The target was methyltransferase type 11 from Peptoclostridium.

Target sequence: MAHIFDEKMMKKLDSPERRREMPPLETLEMLGLREGDTAADIGCGIGFFSLSAAQIVGSEGLVYAFDISAAMLEELTRRAEKESISNIKALVSTQYEFPIEEGVVDFCIVSNVFHEVDDRKRLLEAVWGMLRPGGRLAVMEWKKLQMEQGPPLDVRISQEELEGLLAECGFEVSGKGYISERFYWTSAVKG

Starting minibinder sequence: MTRKEFGEELDEELREDHAATQQRLFEKLRKAGVSNKDIFRIQEAHSEEHRALLKEVREIFGL

Every structure and outcome described here came from a model's prediction, not from an experiment.

## Design 1: position 23

Replacing binder glutamine 23 with tryptophan gave a variant predicted to bind far less strongly than the reference, at this point the starting design. From the binder's first helix, Gln23 had hydrogen-bonded to the backbone of target Ile68 and Ala70 and rested against Ala70. The variant could not be placed reliably; a bulky indole probably could not reproduce the amide's bonds.

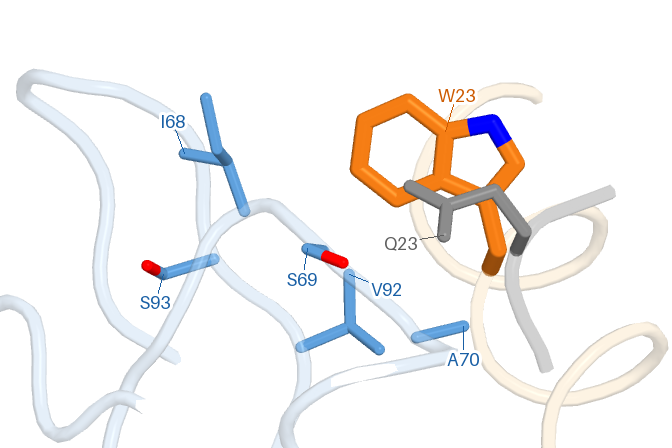
Glutamine 23 to tryptophan near target Ile68, Ala70 and Val92, with the old side chain gray, the new one orange and target residues blue. Only one of the repeated predictions is pictured each time, with dashes for its possible hydrogen bonds; the text follows the consensus of the predictions, so the two can differ.

## Design 2: position 43

Following the replacement of glutamine 43 with tyrosine, the binder was expected to hold the target far less tightly. Gln43, in the second helix, had lain against Leu91 on a target strand. An aromatic ring might seem a good partner for leucine, but no dependable complex emerged, perhaps because the rigid ring lacked room.

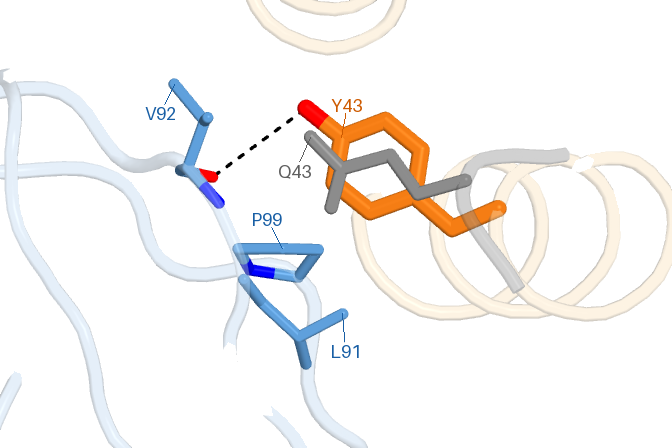
Glutamine 43 to tyrosine beside target Leu91, Val92 and Pro99.

## Design 3: position 19

Checked in silico, alanine 19 to arginine looked like a large downgrade. Binder Ala19 had nestled against Ala70 and Glu74 on a target helix. Arginine could in principle pair with that glutamate, yet the binder's position became uncertain, suggesting that small size mattered more here than complementary charge.

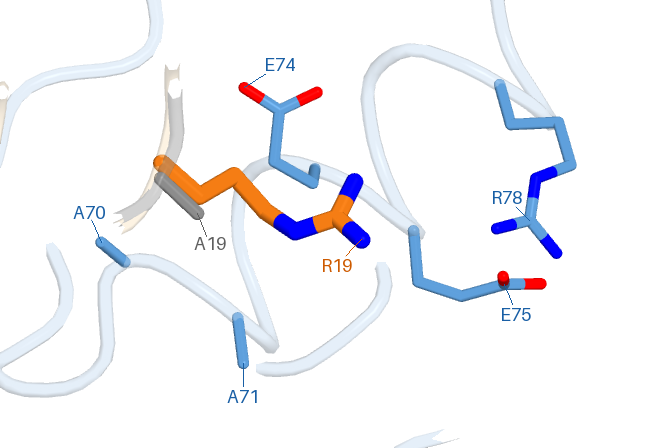
Alanine 19 to arginine, overlaid on the reference pose, near target Ala70, Glu74 and Arg78.

## Design 4: position 36

The asparagine 36 to tyrosine variant seemed, in the model, to bind far more weakly than the reference. Binder Asn36 had hydrogen-bonded to the backbone of target Phe98 and touched both Phe98 and Pro99. With tyrosine there was no convincing pose, possibly because the ring crowded this target loop.

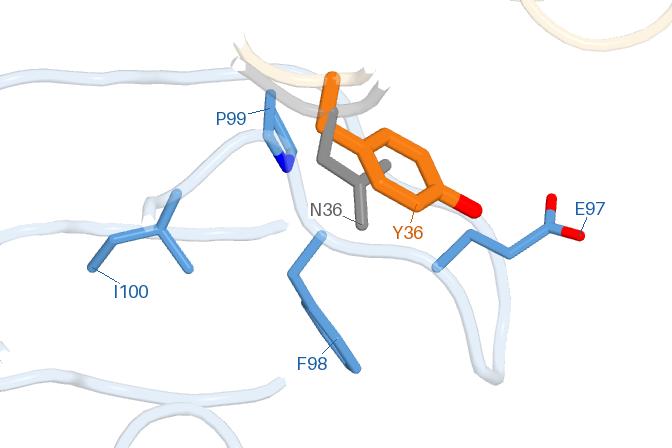
Asparagine 36 to tyrosine by target Phe98, Pro99 and Ile100.

## Design 5: position 44

After the replacement of glutamate 44 with isoleucine, predicted binding was much looser. Binder Glu44 had formed a salt bridge with target Lys89. Isoleucine offered no charge to answer the lysine, a plausible reason why the model found no secure arrangement.

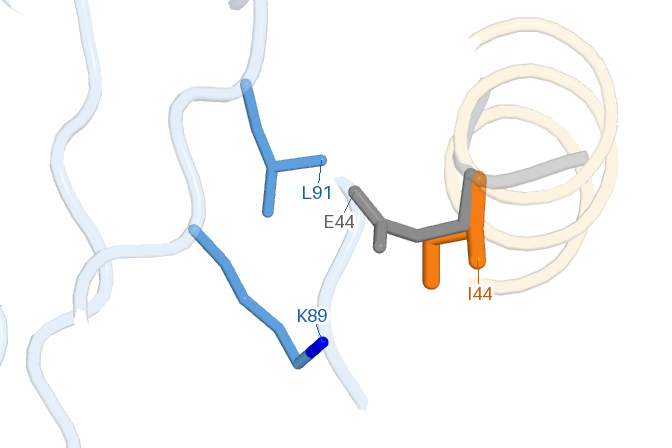
Glutamate 44 to isoleucine, overlaid on the reference pose, near target Lys89 and Leu91.

## Design 6: position 23

By computation, glutamine 23 to arginine appeared to be a major step down, and it left the binding mode unresolved. Arginine can donate hydrogen bonds, but it is longer than glutamine and cannot accept them. Together with the tryptophan result, this suggested that the target backbone at Ile68 and Ala70 suited the amide's particular size and bonding pattern.

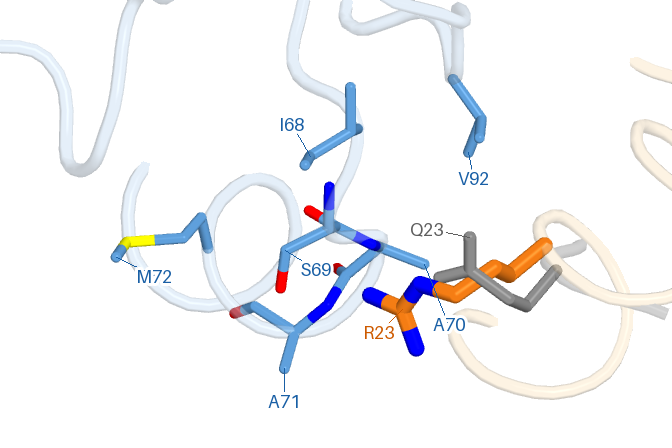
Glutamine 23 to arginine, overlaid on the reference pose, near target Ile68, Ser69 and Ala70.

## Design 7: position 15

The arginine 15 to glutamate variant was predicted to bind far less strongly than the reference. Binder Arg15 had formed salt bridges with target Glu74 and Glu81 while lying against the like-charged Arg78. The variant had no trustworthy pose. Reversing the charge might have suited Arg78, but it presumably turned attraction to the glutamates into repulsion.

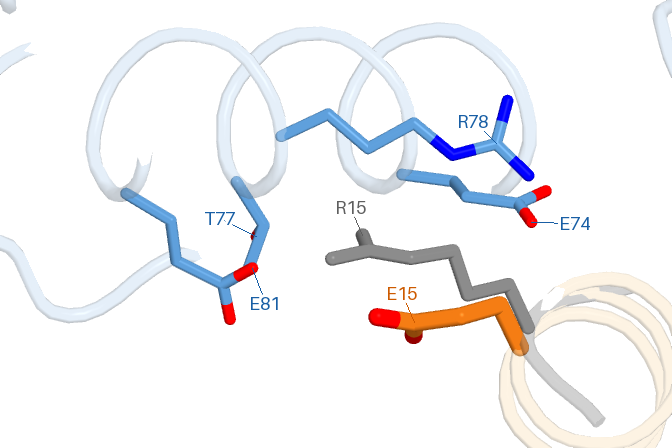
Arginine 15 to glutamate among target Glu74, Arg78 and Glu81.

## Design 8: positions 26 and 36

With phenylalanine 26 changed to leucine and asparagine 36 to glycine, the binder was expected to grip less tightly. Its Phe26 had spread across target Val92, Ser93, Thr94 and Pro99, a surface that leucine would cover less fully, and glycine removed the side chain that had bonded to target Phe98. The complex was poorly defined, and the two effects could not be separated.

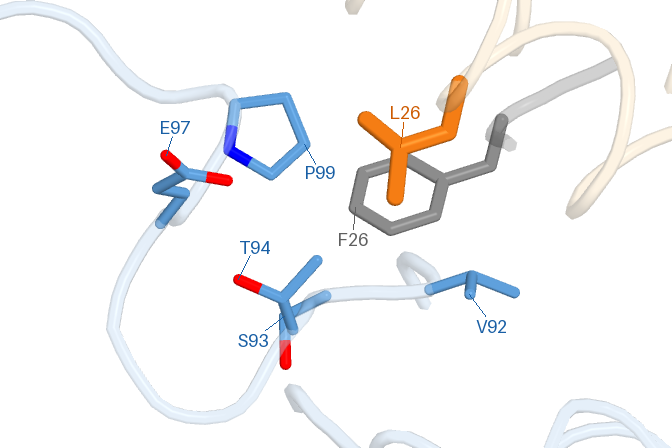
Phenylalanine 26 to leucine beside target Val92, Ser93, Thr94 and Pro99.

## Design 9: position 36

Tested in silico, asparagine 36 to valine looked like a steep downgrade, with no settled placement on the target. Valine could not make the asparagine's hydrogen bond to target Phe98. Its branched shape may also have fitted badly against the loop, and it is a mediocre helix former.

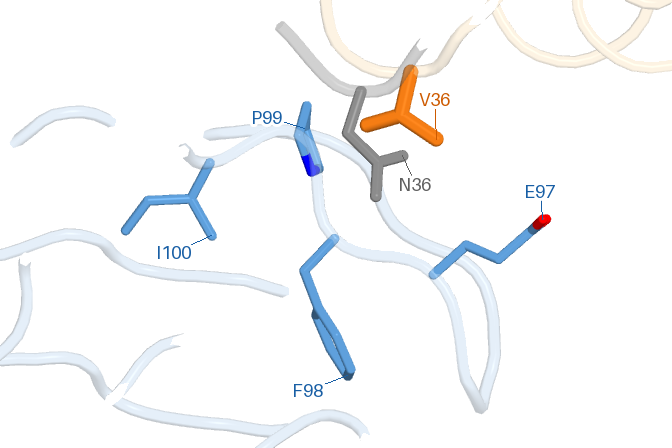
Asparagine 36 to valine near target Phe98, Pro99 and Ile100.

## Design 10: positions 26 and 40

The variant combining phenylalanine 26 to glycine with phenylalanine 40 to isoleucine seemed, computationally, to bind far less strongly. Binder Phe40 had sat among target Tyr64, Lys89, Leu91 and Pro99, next to the patch covered by Phe26. No reliable complex was found. Losing both rings probably stripped away much of the hydrophobic contact, though the share of each was unknown.

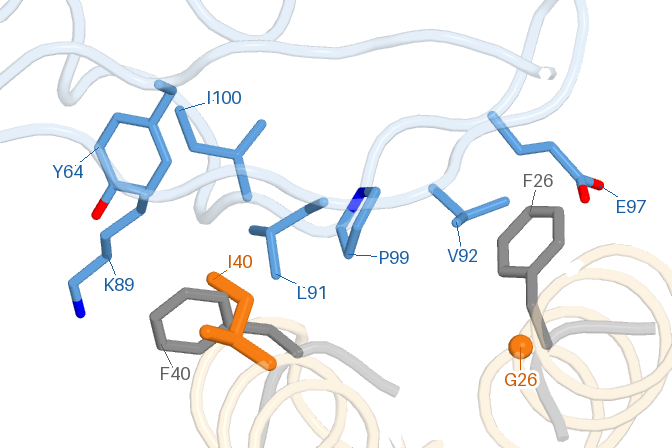
Phenylalanine 26 to glycine and phenylalanine 40 to isoleucine, with target Tyr64, Leu91, Val92 and Pro99.

## Design 11: positions 36 and 44

Following the replacements of asparagine 36 with glycine and glutamate 44 with aspartate, the binder was predicted to bind far more tightly. Gly36 gave up the contacts with target Phe98 and Pro99 and instead made a backbone-to-backbone hydrogen bond with Ile100. The shorter Asp44 kept the salt bridge to target Lys89 and also pressed against it, while binder Glu48 gained a bridge to the same lysine.

Glycine may have let the loop approach more closely than tyrosine or valine could. However, it had also been present in the weaker design 8, and neither replacement was tried alone, so the gain belonged to the pair. This design became the reference.

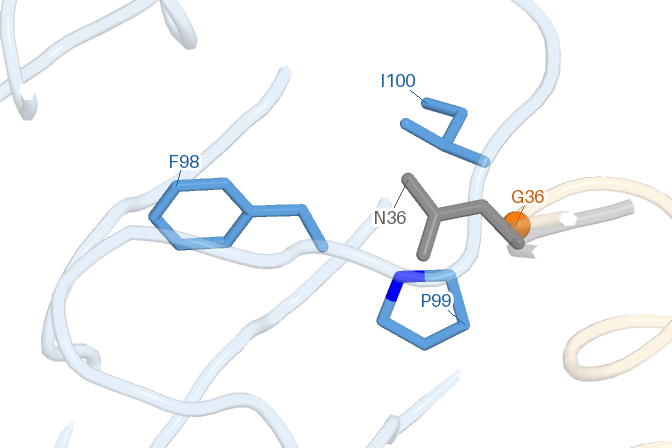
Asparagine 36 to glycine beside target Phe98, Pro99 and Ile100.

## Design 12: positions 12 and 48

In the calculations, glutamate 12 to lysine together with glutamate 48 to arginine looked like a downgrade. Binder Glu12 had touched target His3 and paired with Arg78, whereas Lys12 merely lay against Ala2. Arg48 lost the bridge to target Lys89 and found no lasting partner. Binder Arg15 also lost its contact with Arg78 and its bridge to Glu81. Both replacements set positive charge near positive charge, so either could have been responsible.

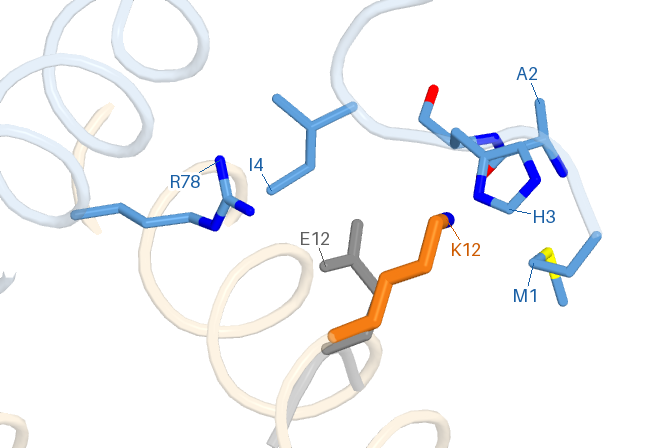
Glutamate 12 to lysine near target Ala2, His3 and Arg78.

## Design 13: positions 22 and 26

The variant with glutamine 22 to valine and phenylalanine 26 to leucine was modelled as binding far more weakly than the reference, and its pose was uncertain. Binder Gln22 had only grazed target Ala70 and Val92, so it had little contact to lose. Suspicion fell on the missing aromatic ring, since every design lacking Phe26 had fared worse, but each had carried a second replacement.

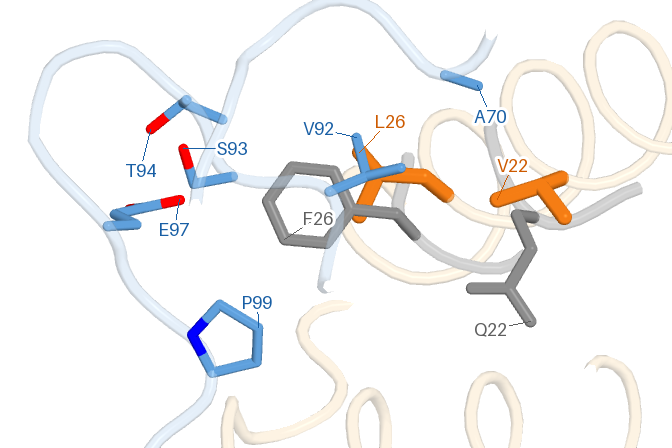
Glutamine 22 to valine and phenylalanine 26 to leucine near target Ala70, Val92, Thr94 and Pro99.

## Design 14: position 22

After the replacement of glutamine 22 with lysine, the binder was expected to bind more tightly. Where glutamine had hardly reached the target, Lys22 lay along Ala70 and Val92 and hydrogen-bonded to the backbone of Ala90. Its long hydrocarbon stem and terminal amine apparently suited a nonpolar patch with a backbone carbonyl beyond it.

The surrounding interface shifted as well. Binder Arg15 settled against target Glu74, His50 hydrogen-bonded to that glutamate, and Gln43 reached Val92. Meanwhile binder His18 and Ala19 stopped packing against Glu74, and Phe26 drew away from Pro99. Lys22 was carried into the new reference.

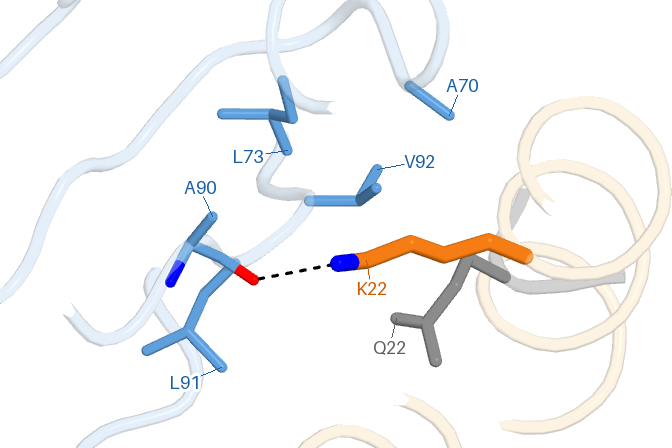
Glutamine 22 to lysine with target Ala70, Ala90 and Val92.

## Design 15: position 58

Checked in silico, arginine 58 to lysine looked like an upgrade. Either residue, late in the binder's second helix, formed a salt bridge with target Glu81. The only new contact was binder His50 resting against target Glu74, so the contacts did not clearly explain the gain. This design became the reference.

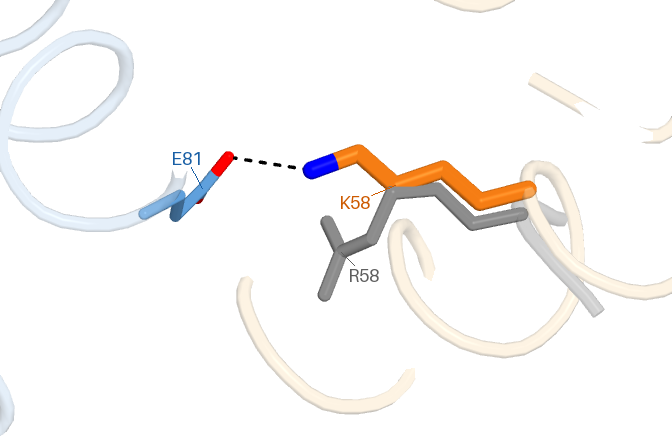
Arginine 58 to lysine opposite target Glu81.

## Design 16: position 54

The leucine 54 to tryptophan variant seemed, by prediction, to bind less strongly than the reference. Binder Leu54 had just brushed target Glu74 and Glu81, whereas Trp54 packed against Glu74 and Thr77. Binder His18 regained its hydrogen bond and packing with Glu74, and Glu48 its lapsed bridge to Lys89. However, binder Lys22 lost touch with Ala70, and His50 no longer lay against Glu74. The large ring may have disturbed contacts more useful than those it added.

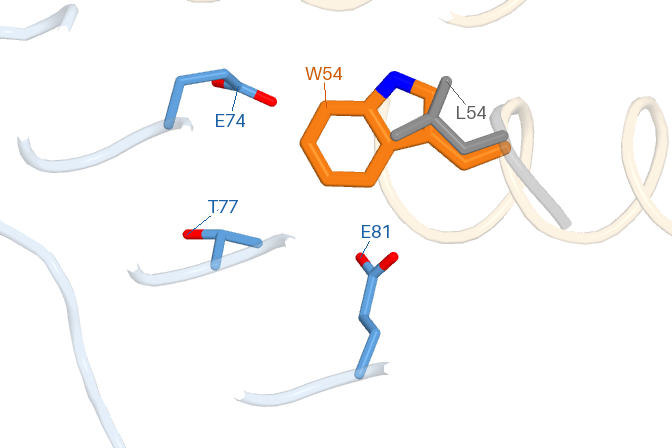
Leucine 54 to tryptophan near target Glu74, Thr77 and Glu81.

## Design 17: position 50

Following the replacement of histidine 50 with methionine, predicted binding was looser. Binder His50 had both hydrogen-bonded to and rested on target Glu74. Methionine, with no side-chain donor for a carboxylate, made no persistent contact. Binder His18 again bonded to Glu74 and Glu48 to Lys89, but Lys22 again left Ala70. The recovered bonds apparently did not make up for the losses.

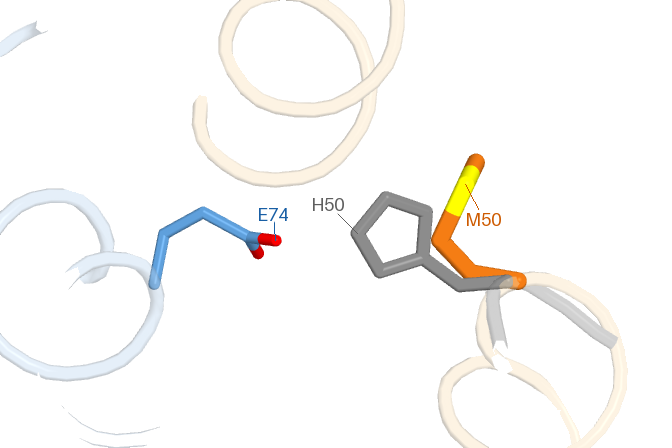
Histidine 50 to methionine beside target Glu74.

## What the target favored

The best binder was design 15, which carried Lys22, Gly36, Asp44 and Lys58. It had a confidently modelled interface and was predicted to bind far more strongly than the starting design.

Final sequence: MTRKEFGEELDEELREDHAATKQRLFEKLRKAGVSGKDIFRIQDAHSEEHRALLKEVKEIFGL

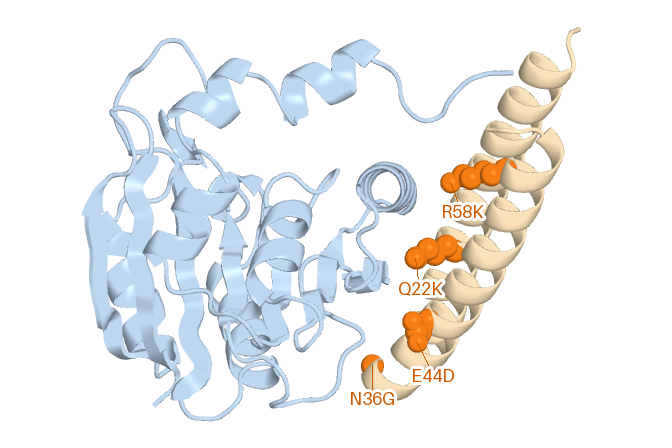
The final complex, with the target pale blue, the binder pale orange and side chains that differed from the start as orange spheres.

Along the target's strands and adjoining loop, the predictions favored keeping binder Phe26 over Val92, Ser93 and Thr94, and Phe40 among Tyr64, Lys89, Leu91 and Pro99, although neither was replaced alone. Near target Ala70 they favored a small residue at binder position 19, glutamine at 23 and lysine at 22, with the latter two bonding to the target's backbone. Glutamine at 43 suited Leu91 and Val92. Glycine at 36 was favored in combination with aspartate at 44.

On the charged target helix, the predictions favored arginine at binder position 15 and lysine at 58 facing the glutamates, with histidine at 50 bonding to Glu74. Acidic residues were preferred at 44, opposite target Lys89, and probably at 12, opposite Arg78.

The replacements to avoid, by these predictions, were those that removed or reversed complementary charges, exchanged a hydrogen-bonding side chain for a nonpolar one, or added bulk at positions 19, 23, 36, 43 or 54.